Minibinder variants against PatD

The target is the heterocyst frequency control protein PatD, from Cyanobacteriota.

Target sequence: MLSNDRQQRYRELREQLEELRHQGEGDSLEIATLKTGVDRAQQFLQSQVLPVSISGLNSAEESRTQSYHTELHKQLRLLATDVLFLGSARQASTRQQRQAQIRDRLTTLLRYCDILLEEDSRPAE

Starting binder: MHPLVRRVIREFRKYRDEIRRMYEETKDEMDPEEGRRYLRKALREAEADEEFLLRIVRRRIREAEQ

Folding the sequences together gives this model.
């Protein structure tokens, strides 16, 4: 029950991040839309993912899971910071570099979600 | 210091350093006051996030010791 609930929260986070990745790959970048989506993902992570009990995991599994939670938290805030400075960049080369960084960071975030889902159970697919 | 707490502190130090790098890369394209305001905002949010995560980690450590 708790493991299944935790999986559902990781899947929801993953869905939000996938939508953000789609938005970041478009020809037209909507900064306000990105900011809203990143803020929503941060709120979800802090309220629905990070506080969830990981009791029932052995000590090694708990340590790994907490480490991935730390990485998710850090990377998602860095993503928010990327979007903040993207909105202020005036040169095309700076904007393109920041956009590429945003895409790379979203790929990393999605990988961490997949790792967490794999550790809880084998992938359904 | 518990290893999980040490890891949060270390990773959030790296993360604040990354925020500063992002600011330095962009600051010459920004109004100086706006740039400093954004930097302070990002660093304050990082500090708040670290405090939030440490509360969770410390609670889990206490629960594991019971």
């Amino acid at each position: 029950m708790l493991s299944n609930d935790r999986q559902q929260r990781y899947r929801e986070l993953r869905e939000q991040l996938e939508e953000l990745r789609h938005q970041g790959e478009g020809d037209s970048l909507e900064i306000a839309t990105l900011k809203t989506g990143v803020d929503r993902a941060q709120q979800f992570l802090q309220s629905q993912v990070l506080p969830v009990s990981i009791s029932g995991l052995n000590s090694a599994e708990e340590s790994r899971t907490q480490s991935y939670h730390t990485e998710l938290h850090k990377q998602l805030r860095l993503l928010a910071t990327d979007v903040l400075f993207l909105g202020s960049a005036r040169q095309a080369s700076t904007r393109q570099q920041r956009q590429a960084q945003i895409r790379d960071r979203l790929t990393t975030l999605l990988r961490y979600c997949d790792i967490l889902l794999e550790e809880d159970s084998r992938p359904a697919e | 210091m518990h290893p999980l707490v040490r890891r949060v502190i270390r990773e959030f130090r790296k993360y604040r350093d990354e925020i500063r790098r992002m600011y330095e890369e962009t600051k010459d394209e920004m109004d100086p006051e706006e740039g400093r305001r954004y930097l302070r905002k990002a660093l304050r949010e990082a500090e708040a996030d670290e405090e939030f995560l440490l509360r969770i980690v410390r609670r889990r450590i206490r629960e594991a010791e019971q």

Every structure and outcome here is a computed prediction, with no experiment to confirm it.

Trial 1. With F12→S/M30→Y included, the binder is predicted to fall far below the incumbent, our starting design. Binder Y30, in the loop, keeps methionine's contacts with target F85 and S88 and adds A89 and R98. On helix 1, S12 loses a glancing contact with target T70 and H73, and binder L4 also lets go. Perhaps that helix needs phenylalanine's support, but neither mutation is tested alone.

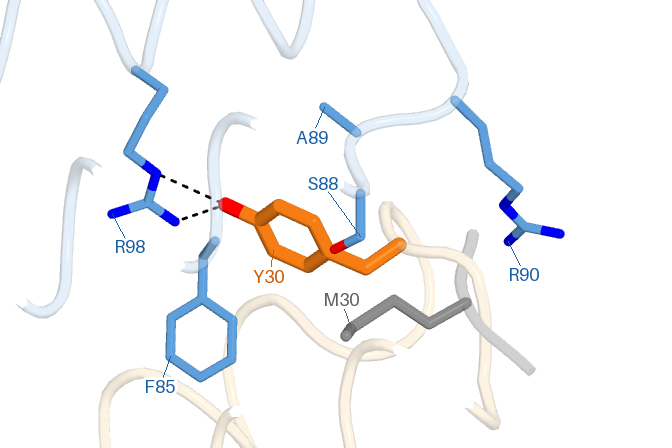
M30→Y near target F85, S88, A89 and R98, with the old side chain gray, the new one orange and target residues blue. Each close-up shows one of several predicted models, with close polar atoms joined by dashes; the text goes by what most predictions agree on, which may be fewer bonds.

Trial 2. Next to the incumbent, the L53→K/R60→M variant is predicted to bind far worse. On binder helix 2, K53 trades packing against target L50, T70 and H73 for a hydrogen bond to T70. Binder M60 cannot make arginine's hydrogen bonds to target Q66 and the backbone of L50 and V52, which plausibly loosens this end of the interface.

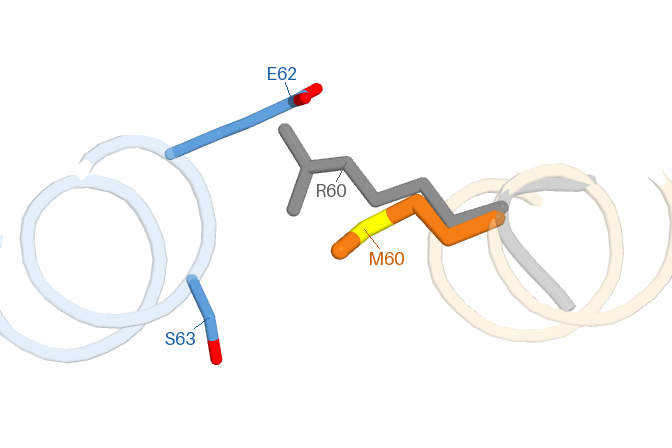
R60→M near target E62 and S63, with the old binder laid onto the new pose.

Trial 3. M30→L/L53→E versus the incumbent: about equivalent in predicted binding, so neither is kept. Leucine takes over the binder loop's contacts with target F85 and S88. Binder E53 leaves target L50 but hydrogen-bonds to T70 and H73, suggesting that polar contacts can stand in for hydrophobic packing here.

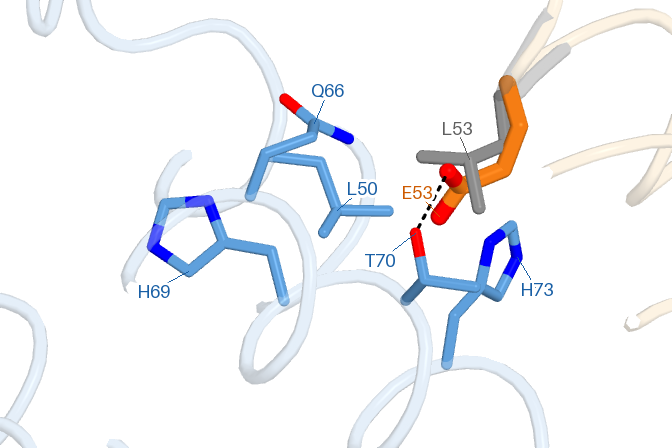
L53→E among target L50, Q66, T70 and H73.

Trial 4. Benchmarked against the incumbent, E45→D/F52→S ranks lower for predicted binding. On binder helix 2, the shorter D45 still touches target R77 but loses the salt bridge, while S52 gives up the ring that lay against target Q46 and L50. Either loss could explain the drop.

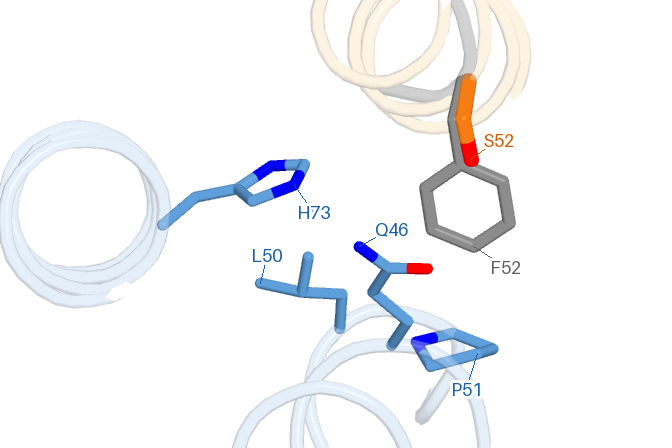
F52→S near target Q46, L50, P51 and H73.

Trial 5. As long as it carries E25→Q/E34→H, the binder is expected to underperform the incumbent. Binder Q25, on helix 1, reduces a salt bridge with target R98 to a hydrogen bond. On helix 2, H34 loses a faint contact with target S88. The missing charge pair seems the likelier cause, though it is not isolated.

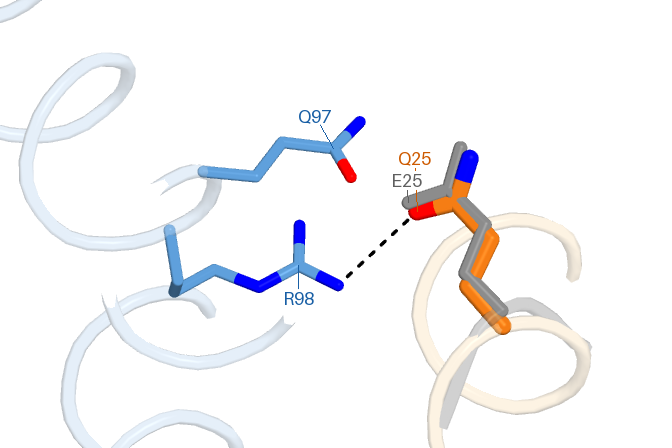
E25→Q beside target Q97 and R98.

Trial 6. Next to the incumbent, the Y38→L/R60→H variant is predicted to bind better, and both mutations are carried forward. Binder L38, on helix 2, keeps target L84 but leaves F85. Binder H60 retains hydrogen bonds to target Q66 and the V52 backbone, losing the one to L50. Elsewhere, binder E18 gains a salt bridge with target R105. The mutated residues' own contacts do not explain the gain.

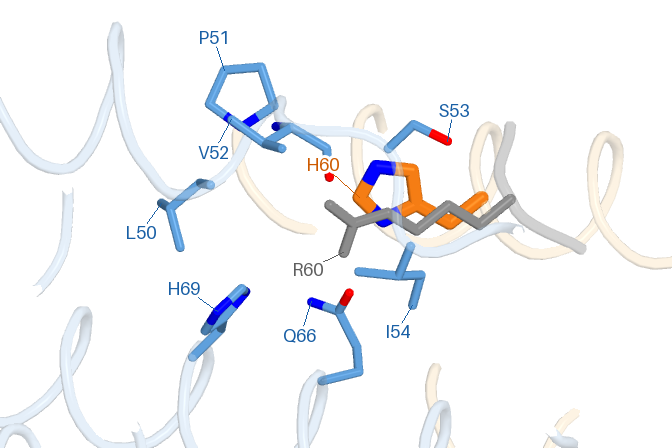
R60→H near target L50, V52, I54 and Q66.

Trial 7. H60→F/A64→R versus the incumbent: equivalent in the prediction, so the incumbent stays. Binder F60 rests against target S53 and I54 without histidine's hydrogen bonds. One turn along helix 2, R64 gains a hydrogen bond to target S59 and a salt bridge with E62. The effects may cancel.

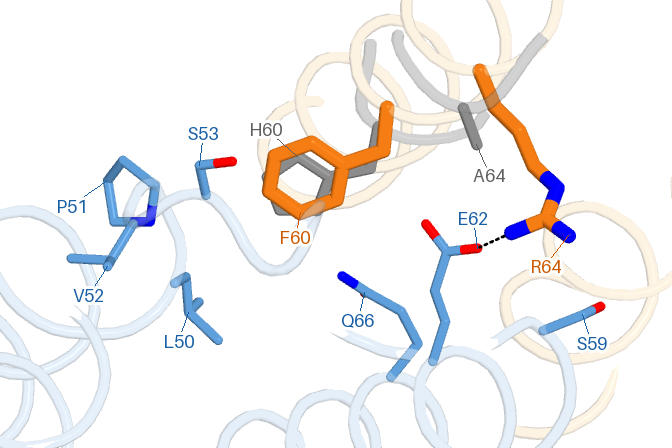
H60→F/A64→R near target V52, S53, S59, E62 and Q66.

Trial 8. Benchmarked against the incumbent, I19→K/A42→W ranks far lower for predicted binding. Beforehand, binder I19 on helix 1 grazes target T81 and F85, and binder A42 on helix 2 grazes target L84. The variant cannot be placed reliably, so its contacts are unknown. Added charge and bulk might disturb how the helices pack.

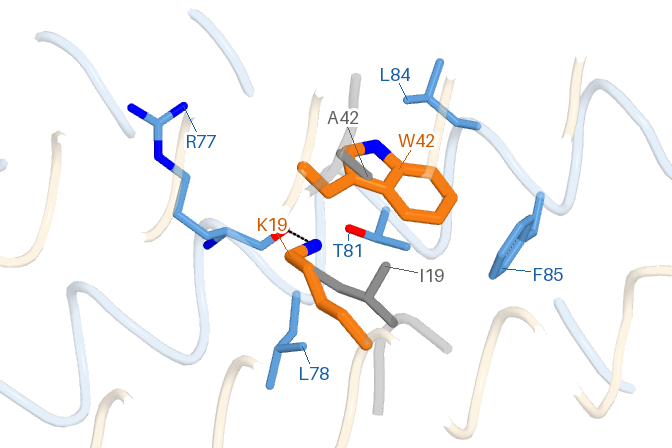
I19→K/A42→W with target L78, T81, L84 and F85.

Trial 9. With E11→Y/E29→H included, the binder is predicted to trail the incumbent. On helix 1, Y11 escapes the like charge of target E71 but forfeits the salt bridge with K74. At the helix's far end, binder H29 keeps a main-chain bond with target R90 but loses glutamate's side-chain bonds to the R90 and Q91 backbone. Both losses may contribute.

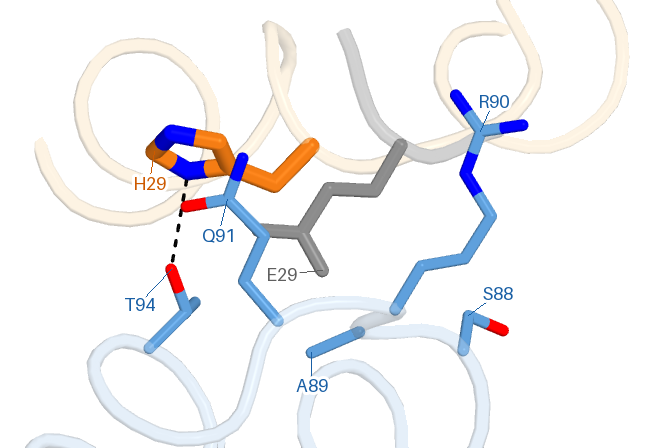
E29→H beside target R90, Q91 and T94.

Trial 10. Next to the incumbent, the E29→S/L53→E variant is modelled as binding better, and it takes over. Binder S29 preserves the hydrogen bonds to the backbone of target R90 and Q91, exchanging one to T94 for contact with A89. Binder E53 gives up target L50 and hydrogen-bonds to Q66, T70 and H73. Since L53→E was part of a neutral pair earlier, serine's compact fit may matter more, although the background differs.

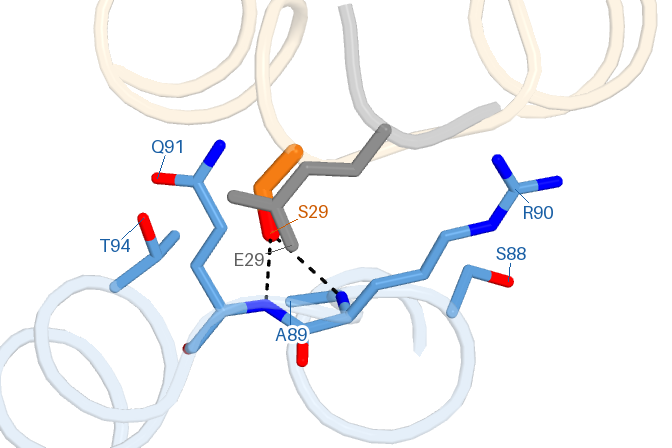
E29→S beside target A89, R90, Q91 and T94.

Trial 11. E18→W/R59→Q versus the incumbent: weaker predicted binding. On binder helix 1, W18 still lies against target L78 but cannot form the salt bridge with R105. On helix 2, Q59 loses arginine's hydrogen bond to the backbone of target P51. The larger ring apparently offers nothing in return.

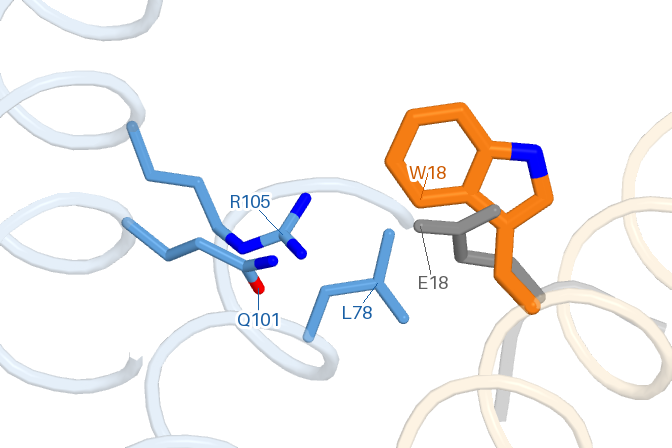
E18→W near target L78, Q101 and R105.

Trial 12. As long as E34→D/L38→F is included, the binder is expected to underperform the incumbent. Binder D34 loses its light touch on target S88, while binder F38 spreads from target F85 onto L84 and S88. Meanwhile, binder K41 leaves target L84, so the ring may crowd its neighbours despite touching more of the target.

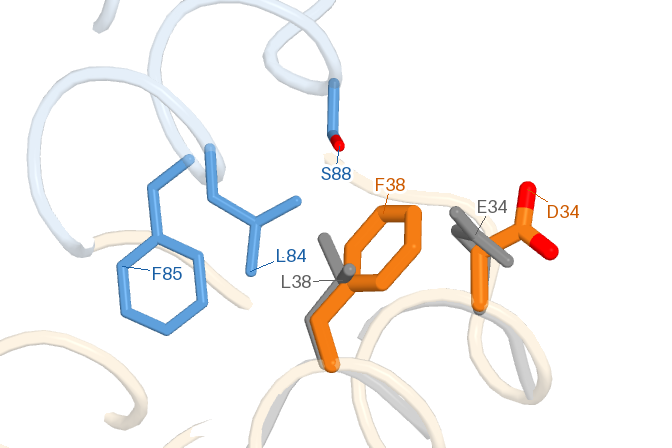
E34→D/L38→F near target L84, F85 and S88.

Trial 13. Benchmarked against the incumbent, E25→N/T26→K ranks lower for predicted binding. Binder N25 loses both the hydrogen bond to target Q97 and the salt bridge with R98. Its neighbour K26 leaves target T94 for F85 and R98. Removing an acid and adding a base beside that arginine is probably unfavourable.

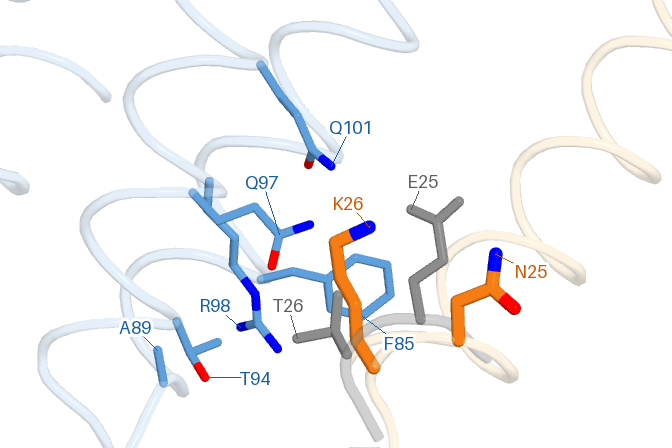
E25→N/T26→K near target F85, T94, Q97 and R98.

Trial 14. Next to the incumbent, the Y15→A/R59→V variant is predicted to bind better, and both mutations stay. On helix 1, A15 keeps target K74 but releases R77 and L78, while binder V59 drops the bond to target P51. However, binder F12 now reaches target K74, and binder I19 reaches target L78 and T81. Removing tyrosine may let the helix settle closer, though the pair is never separated.

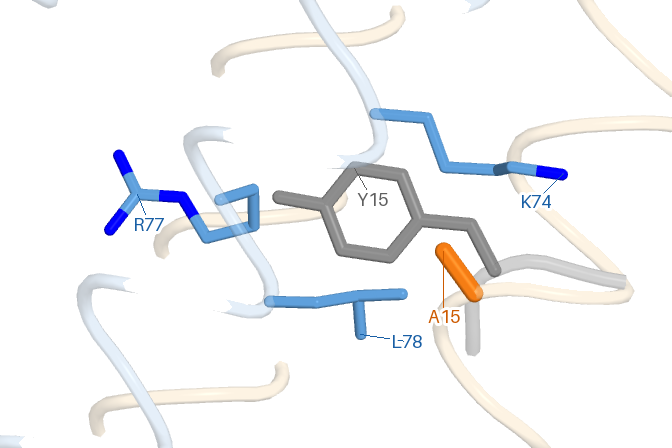
Y15→A facing target K74, R77 and L78.

Trial 15. E25→N/A42→Q versus the incumbent: equivalent predicted binding, and neither is kept. Binder N25 again loses target Q97 and R98, while binder Q42 gains hydrogen bonds to target R77 and T81. Those bonds may offset the missing salt bridge.

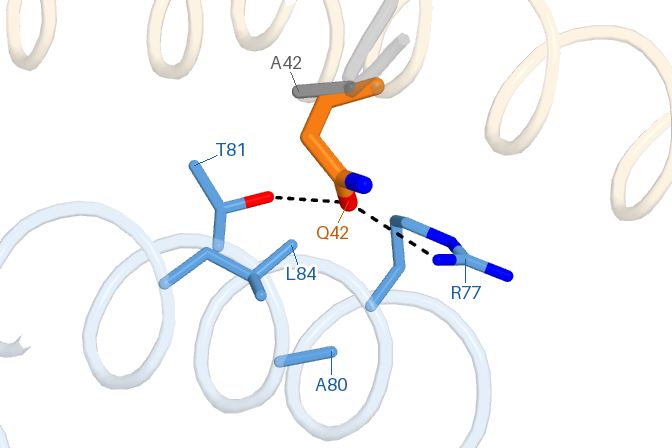
A42→Q near target R77, T81 and L84.

Trial 16. Benchmarked against the incumbent, K41→Y/A46→Q ranks about equally for predicted binding and is set aside. On binder helix 2, position 41 touches target L84 and position 46 touches target R77, both before and after. The new side chains find no new partners, which may be why little changes.

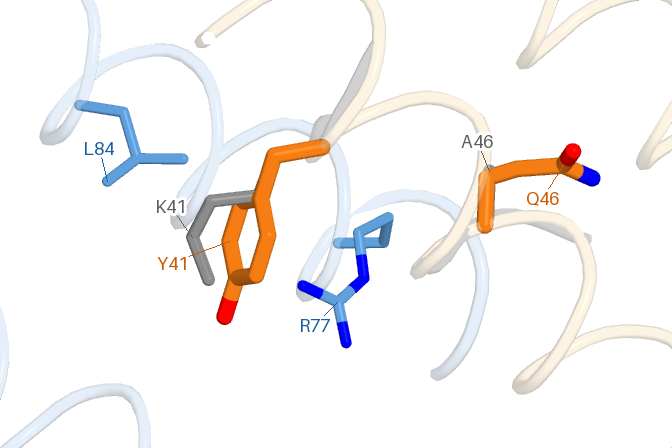
K41→Y/A46→Q beside target R77 and L84.

Trial 17. With D28→T/L38→M included, the binder is predicted to track the incumbent closely, and the incumbent stays. Binder position 28, late in helix 1, only skims target Q91 either way. Binder M38 covers target L84 and F85 as leucine does, so either aliphatic side chain seems acceptable.

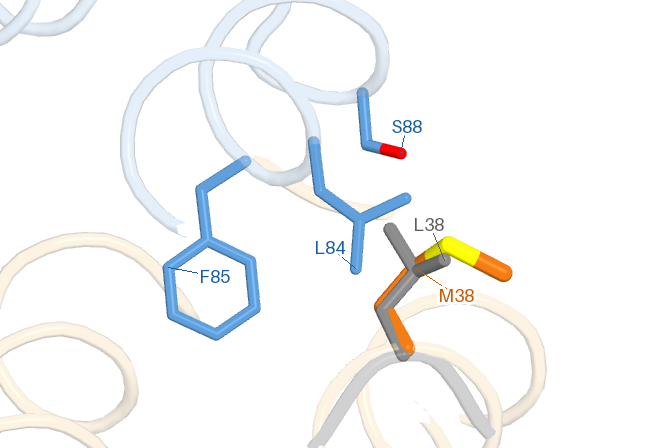
L38→M near target L84, F85 and S88.

The best design overall carries Y15→A/E29→S/Y38→L/L53→E/R59→V/R60→H. It ranks far above the start for predicted binding, and its interface is modelled with confidence.

Final binder: MHPLVRRVIREFRKARDEIRRMYEETKDSMDPEEGRRLLRKALREAEADEEFELRIVRVHIREAEQ

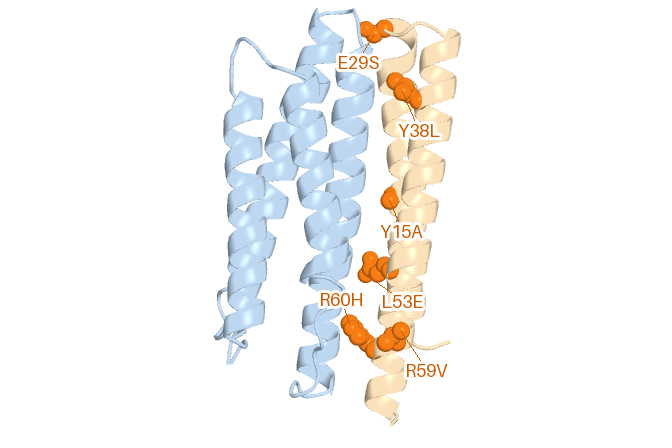
The final complex, with the target pale blue, the binder pale orange and side chains that differ from the start as orange spheres.

So what does PatD want? Since every mutation comes with a partner, each preference is an inference. The predictions favour a hydrophobic patch, with binder I19, M22, M30 and L38 covering target L78, T81, L84 and F85. They favour keeping binder F12 against target H73 and K74, and binder F52 against target L50. Binder position 15 seems best small, and position 38 aliphatic.

Around that patch, they favour acids facing the target's bases: binder E11 with target K74, E18 with R105, E25 with R98, and E45 and D49 with R77. Hydrogen bonds complete the interface, from binder S29 to the target loop at R90 and Q91, from binder E53 to target T70 and H73, and from binder H60 to target Q66. The binder's arginine at 59 appears dispensable.

The predictions disfavour variants with lysine at binder positions 19, 26 or 53, tryptophan at 18 or 42, or serine in place of either interface phenylalanine. They also lean against giving up a salt bridge unless new contacts make up for it.